Client: A phenylalanine on one of the target's helices stands out in this site, between a strand edge and a patch of mixed charged and hydrophobic residues. The target is a LytTR family DNA-binding domain-containing protein from Peptostreptococcaceae.

Its sequence is: MKIELNIDQNIKEETIAISVKQTSTKVNKIIQIATNLEIPDLKLYGKHDNKIYPLQLTSVLRFYSADKKVFAQIDNIEMLIDYRLYELEESLSENFIRISNTEIINFDYVENLEIDKGGLIKIIFKNKTETYSSRRYLKKIKERLGL

My starting minibinder is: GKIFIIISVETTNKKIFKKYAAAALDLMELLAKKNKDAIYTLHFPKVREDGKITYRAKLTAEDKEEQ

Structure prediction before any mutation:
């Protein structure tokens, strides 16, 4: 298999091109490695009991602001983080949805949603934590889910 | 109150599931506007069988009990 590297400051779109007569296990492994090299920019650390922990985004069920601080919740533990909600909203994957001025949820942890005659959207997480979103955020939630 | 299943949809594709969830949320909003005496719940049960994950969006209605 011939390997070529082209370095050109004028390219418009970076690509990996694999030219073969047929697919194979070797080709599939190369594709897998290339797709797994996608590196998220966000490095997340949380503070709890004066200790700092690296956090995995896949373990976070929500981010919320309270008392001018931003917290990440993992299971039943709430950790202080050094990001603002708007920075998180811009950087986080499609699983994270802004539901109010003060909260972003991870949809992978949502067990159910409920609407009653009051018009509030009640959100129940798999760990039974409950939170609320106003009707004015419903359009944003639907657009985020539909991506 | 009695519980009624309005719609239940499923897929093994997580992107399609999110589209199902968005559509079910649209329907839930419309129904809640029309029937203010009911509680609408959108459930997201996840079923694992034979190494596959099936994502389900199930919309239910429960009529509020009148006195």
């Amino acid at each position: 298999m011939k390997i070529e590297l082209n370095i050109d400051q004028n390219i418009k779109e970076e690509t990996i091109a694999i030219s073969v007569k047929q697919t194979s296990t070797k080709v599939n492994k190369i594709i897998q490695i290339a797709t797994n090299l996608e590196i998220p920019d966000l490095k997340l650390y949380g503070k709890h009991d004066n200790k700092i922990y690296p956090l995995q985004l896949t373990s976070v069920l929500r981010f919320y602001s309270a008392d001018k601080k931003v917290f990440a919740q993992i299971d039943n533990i709430e950790m202080l983080i050094d990001y603002r909600l708007y920075e998180l909203e811009e950087s986080l994957s499609e699983n994270f949805i802004r539901i109010s001025n003060t909260e972003i949820i991870n949809f992978d942890y949502v067990e159910n949603l409920e609407i009653d005659k009051g018009g509030l959207i009640k959100i129940i997480f798999k760990n039974k934590t409950e939170t609320y979103s106003s009707r004015r955020y419903l359009k944003k939630i639907k657009e985020r889910l539909g991506l | 109150g009695k519980i009624f299943i309005i719609i239940s949809v499923e897929t093994t594709n997580k992107k399609i599931f999110k589209k199902y969830a968005a559509a079910a949320l649209d329907l839930m909003e419309l129904l809640a506007k029309k029937n203010k005496d009911a509680i609408y719940t959108l459930h997201f049960p996840k079923v694992r069988e034979d190494g596959k994950i099936t994502y389900r969006a199930k919309l239910t209605a429960e009529d509020k009990e009148e006195q």

Consultant: That is the target's Phe107, touched by the binder's Phe17 and Phe44. The binder lays its first helix across the site and pairs its second strand with the target's. Residues numbered above 67 are all the target's. Every structure and binding effect here is inferred by computation, not observed. Each variant is compared with the best design so far, the reference.

Client: What does E29D do?

Consultant: It is predicted to bind better and becomes the reference. On the binder's helix, Glu29 forms a salt bridge with Lys142. The shorter Asp29 pairs with Arg135 instead and still touches Leu138, while the binder's Lys33 also meets Arg135. The shorter reach may suit this arginine.

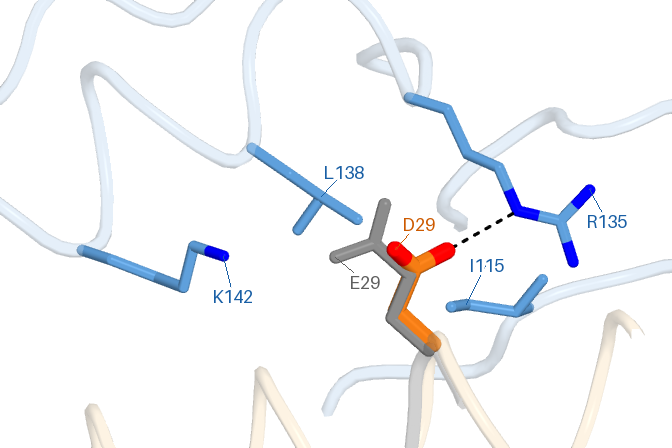
E29D near Arg135, Leu138 and Lys142, with the old side chain gray, the new one orange and target residues blue. These views use one predicted model apiece and draw its polar contacts as dashes; the discussion ignores those that don't recur across predictions.

Client: And K18R, Y40M and T41S together?

Consultant: They come out ahead in the prediction and are carried forward. Lys18 has a salt bridge with Glu94 and a hydrogen bond to Asn95. Arg18 instead hydrogen-bonds to the backbones of Glu94, Arg144 and Leu145, which suits a guanidinium group's multiple donors. On the strand, Met40 keeps the backbone bond to Ile115, while Ser41 gives up contact with Asn112. No single mutation can take the credit.

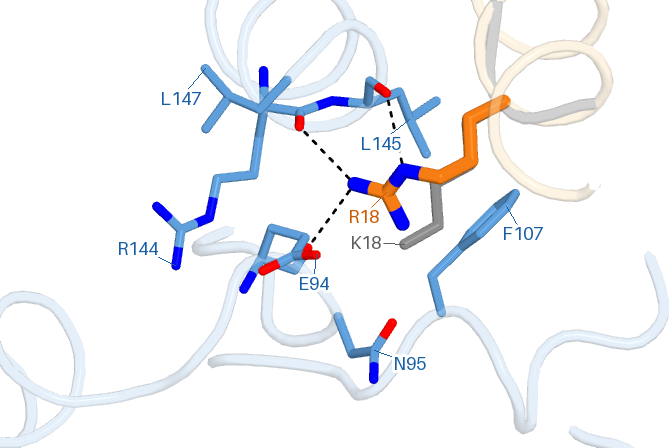
K18R among the target's Glu94, Asn95, Arg144 and Leu145.

Client: How about R18Q, L42Y and F44Y?

Consultant: This variant is predicted to bind far worse, with no reliable placement on the target. Glutamine lacks arginine's reach and charge. Leu42 pairs with the target's Leu113, and Phe44 nestles against Phe107, Val110 and Leu113, where an added hydroxyl might fit poorly. Any of the three could be responsible.

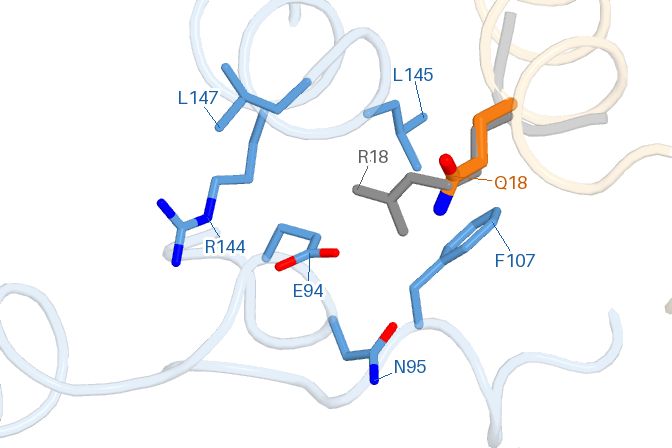
R18Q, laid onto the reference pose, near Glu94, Arg144 and Leu145.

Client: What happens with F17L, L25I and D26N?

Consultant: They come out behind in the prediction. Leu17 loses the Phe107 contact that Phe17 makes, and Asn26 replaces a salt bridge to Lys142 with a hydrogen bond. Ile25 keeps Lys142 and reaches Leu113, but the binder's Phe44 loses Leu113. Weaker aromatic packing is one possible cause.

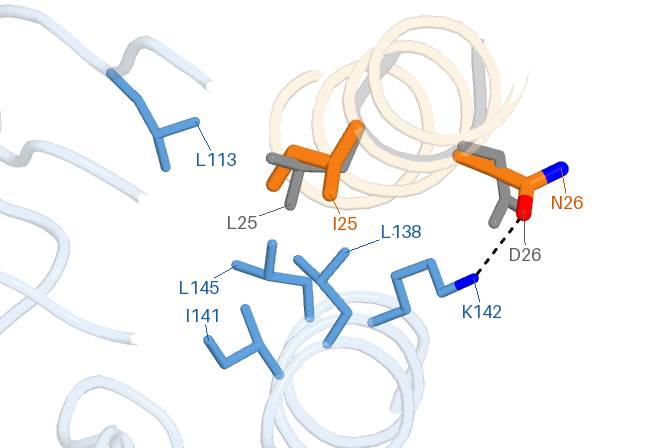
L25I and D26N beside the target's Leu113, Leu138 and Lys142.

Client: A21Y with K33G?

Consultant: Predicted binding is far worse, and the complex cannot be modelled with confidence. Ala21 sits against Phe107, where tyrosine may be too large. Gly33 removes the side chain lying along Arg135 and may loosen the helix.

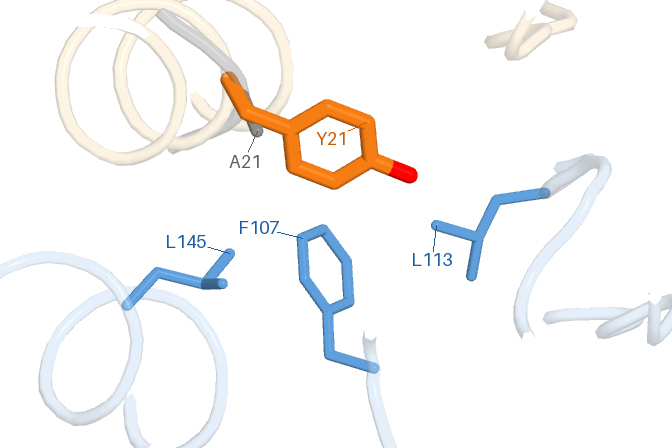
A21Y near the target's Phe107, Leu113 and Leu145.

Client: What about M40F?

Consultant: The prediction is about level, so Met40 stays. Both residues bond to Ile115 through the backbone, which probably explains why the side chain matters little.

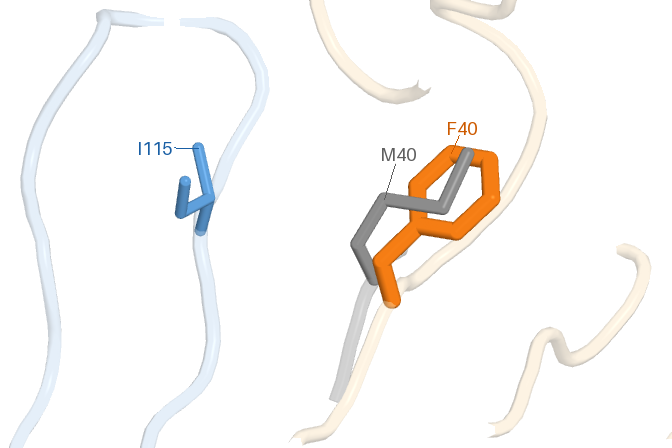
M40F beside the target's Ile115.

Client: And R18Y with K46D?

Consultant: Predicted binding is essentially unchanged, and the reference stands. Tyr18 gives up arginine's backbone bonds but touches Glu94, Phe107 and Leu145 and hydrogen-bonds to Asp108. In a binder loop, Asp46 turns a like-charge encounter with Lys126 into a salt bridge. Gains and losses may cancel, or both mutations may be neutral.

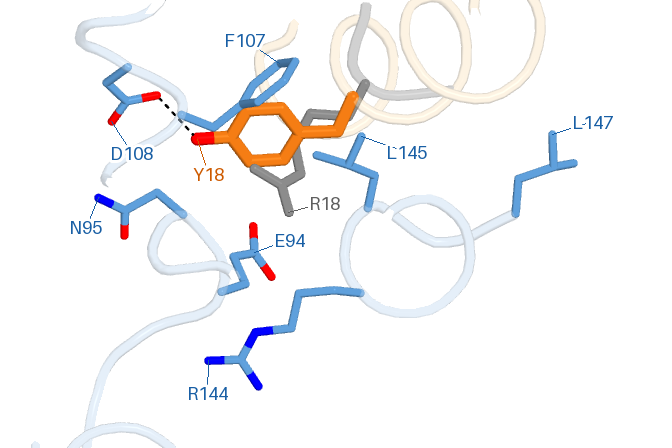
R18Y among the target's Glu94, Phe107, Asp108 and Leu145.

Client: What does K14G do?

Consultant: It comes out far behind in the prediction. Lys14 on the helix forms a salt bridge with Asp108, whereas glycine makes no lasting contact. Ala22 also loses Lys142 and His43 loses Asn112, although Ser41 gains a bond to Asn112. The charge pair probably anchors this end of the helix, and glycine may also weaken the helix itself.

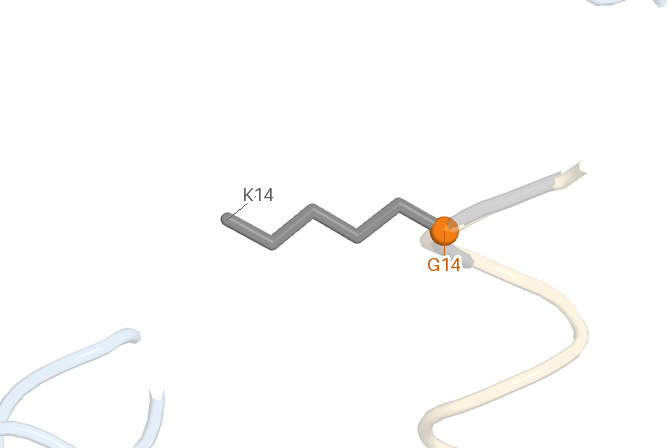
K14G, with the old binder laid onto the new pose and no target residue near enough to draw.

Client: D29Y together with L42Y?

Consultant: The pair is predicted to bind far worse, leaving the binder's position uncertain. Tyr29 cannot form aspartate's salt bridge with Arg135, and Tyr42 adds bulk where the strands pair. The two effects cannot be separated.

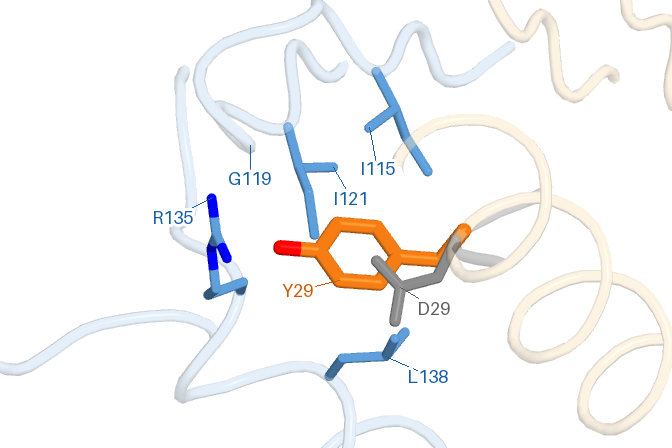
D29Y near the target's Ile115, Arg135 and Leu138.

Client: How do K14T, L25Y and M28Y fare?

Consultant: They fall far behind in the prediction, without a dependable pose. Thr14 removes the charge facing Asp108. Tyrosines replace Leu25 against Lys142 and Met28 against Ile115, and may crowd the helix's binding face.

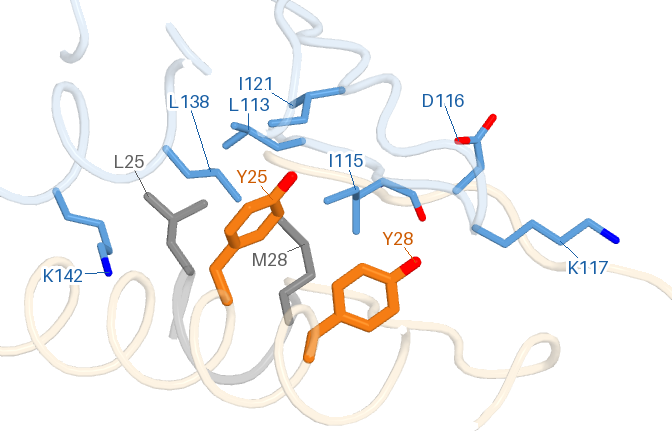
L25Y and M28Y, laid onto the reference pose, near Leu113, Ile115 and Lys142.

Client: And A22G with L25A?

Consultant: That variant is predicted to bind far worse, and no convincing complex emerges. Ala22 and Leu25 both lie against Lys142, whose long carbon chain offers a nonpolar surface. Trimming them probably removes packing, and glycine is a poor helix former.

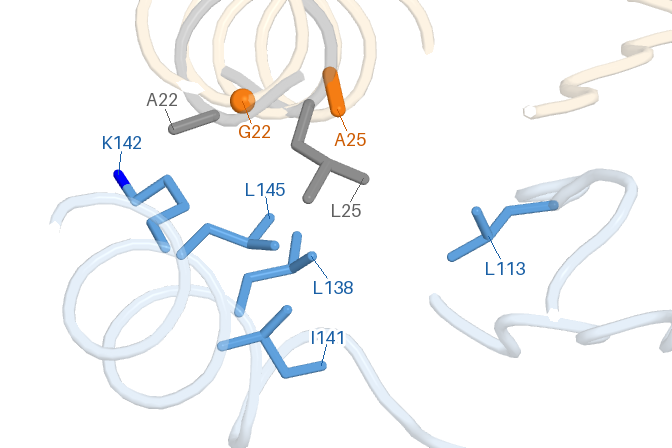
L25A and A22G, laid onto the reference pose, near Leu138, Lys142 and Leu145.

Client: What about D29N, S41H and L42F?

Consultant: These come out far behind in the prediction, with the docking unresolved. Asn29 keeps aspartate's shape but loses the charge that pairs with Arg135. Ser41 only grazes the target and Leu42 bonds to Leu113, and both become rings. The lost charge, the added bulk or both could matter.

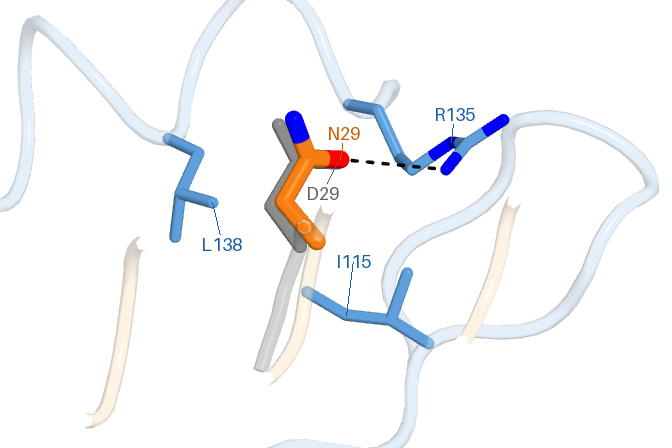
D29N beside the target's Ile115, Arg135 and Leu138.

Client: D26S with K46H?

Consultant: This pair is predicted to bind better and becomes the reference. Ser26 hydrogen-bonds to Lys142 in place of a salt bridge, and Ala22 gains contact with Leu145. His46 only brushes Lys126, where Lys46 brings a like charge close. Easing that repulsion may help, but the earlier variant with Asp46 shows no net gain, so the contacts do not settle the cause.

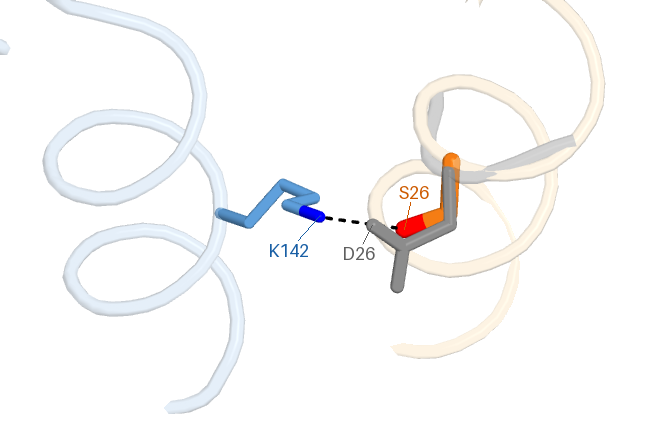
D26S beside the target's Lys142.

Client: What happens with D29W, L42K and R48A?

Consultant: Predicted binding is far worse, with no trustworthy arrangement of the chains. Trp29 removes the Arg135 salt bridge, and Lys42 puts a charge in the strand beside Leu113. Arg48, on the binder's third strand, has no consistent target contact to lose. Every variant that changes Leu42 also changes something else, so its own role remains unproven.

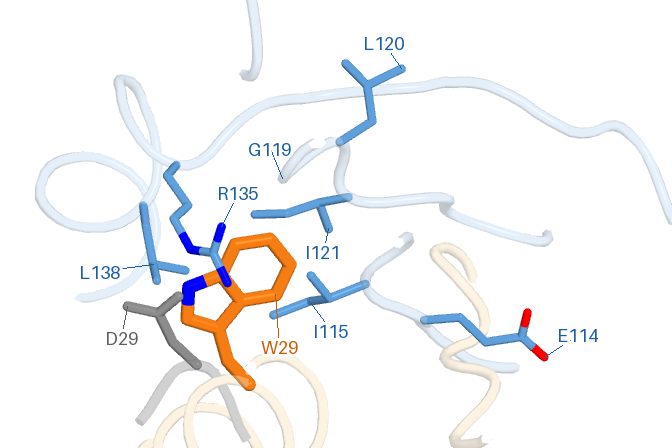
D29W, laid onto the reference pose, near Ile115, Arg135 and Leu138.

Client: And H43P?

Consultant: It lands far behind in the prediction. His43 rests against Asn112, whereas Pro43 only skims Glu111. Phe17 also loses Phe107, despite new contacts with Leu113 and Glu114 elsewhere. Proline restricts the backbone and lacks an amide hydrogen, so it may distort the strand between the pairing residues Leu42 and Phe44.

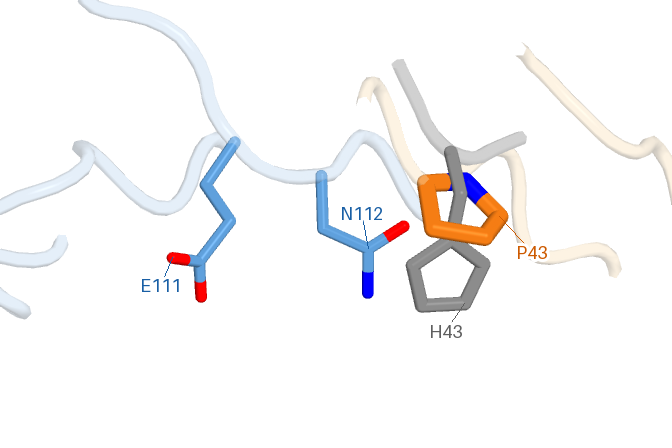
H43P beside the target's Glu111 and Asn112.

Client: What about K36P?

Consultant: The prediction hardly moves, and Lys36 stays. Either residue makes only glancing contact with Lys117. This binder loop lies at the rim of the interface and apparently has room for proline.

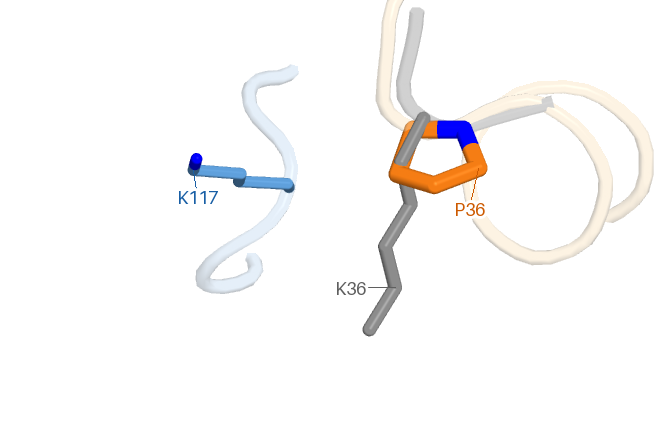
K36P near the target's Lys117.

Client: And M28Y alone?

Consultant: It is predicted to bind far worse, with no credible pose. Flexible Met28 fits against Ile115, where a rigid ring with a hydroxyl probably cannot. This mutation could by itself account for the earlier result with K14T and L25Y, though that does not clear those two.

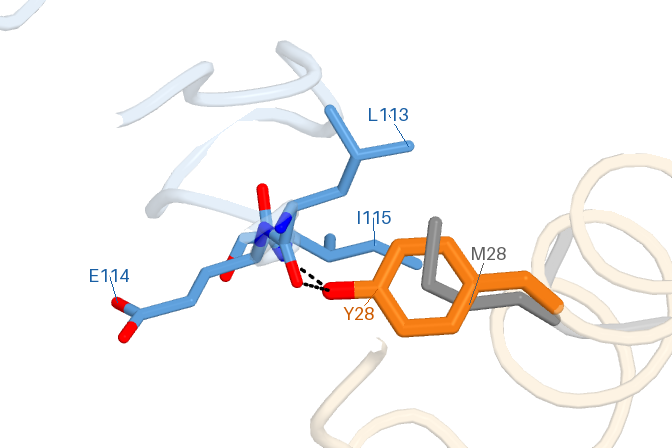
M28Y, laid onto the reference pose, near Leu113, Glu114 and Ile115.

Client: Which design is best overall?

Consultant: The one carrying K18R, D26S, E29D, Y40M, T41S and K46H. It is predicted to bind far better than the start, with a confidently modelled interface.

Its sequence is: GKIFIIISVETTNKKIFRKYAAAALSLMDLLAKKNKDAIMSLHFPHVREDGKITYRAKLTAEDKEEQ

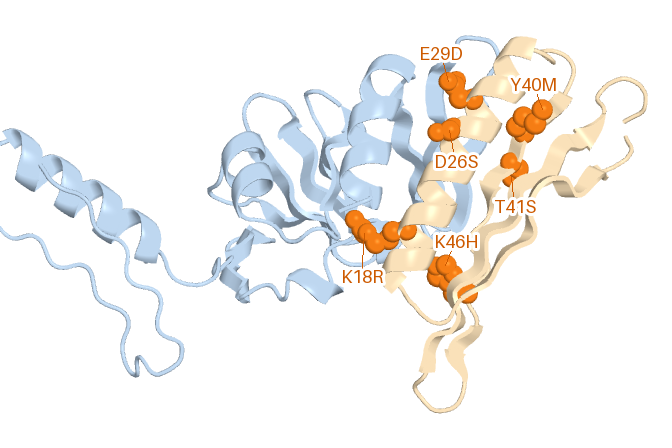
The final complex, with the target pale blue, the binder pale orange and side chains that differ from the start as orange spheres.

Client: What does this target want from a binder?

Consultant: The predictions favor a helix with a charge pair near each end of its contact face: the binder's Lys14 with the target's Asp108, and the binder's Asp29 with the target's Arg135. Between them, they favor a flexible, nonpolar Met28 against Ile115. They also support Phe17 and a small Ala21 against Phe107, Ala22 and Leu25 against Lys142, and a small polar Ser26, though that evidence comes from combined mutations. Arg18 reaches the target's backbone around Glu94 and Leu145, while tyrosine there holds level alongside Asp46.

On the strand, the predictions favor undisturbed backbone pairing by Leu42 and Phe44, with Phe44 against the target's Phe107, Val110 and Leu113. Positions 36 and 40 tolerate the replacements tried. The clearest things to avoid are glycine at 14, tyrosine at 28 and proline at 43. Removing the acid at 29 or replacing Leu42 also looks risky in the predictions, though neither is tested alone.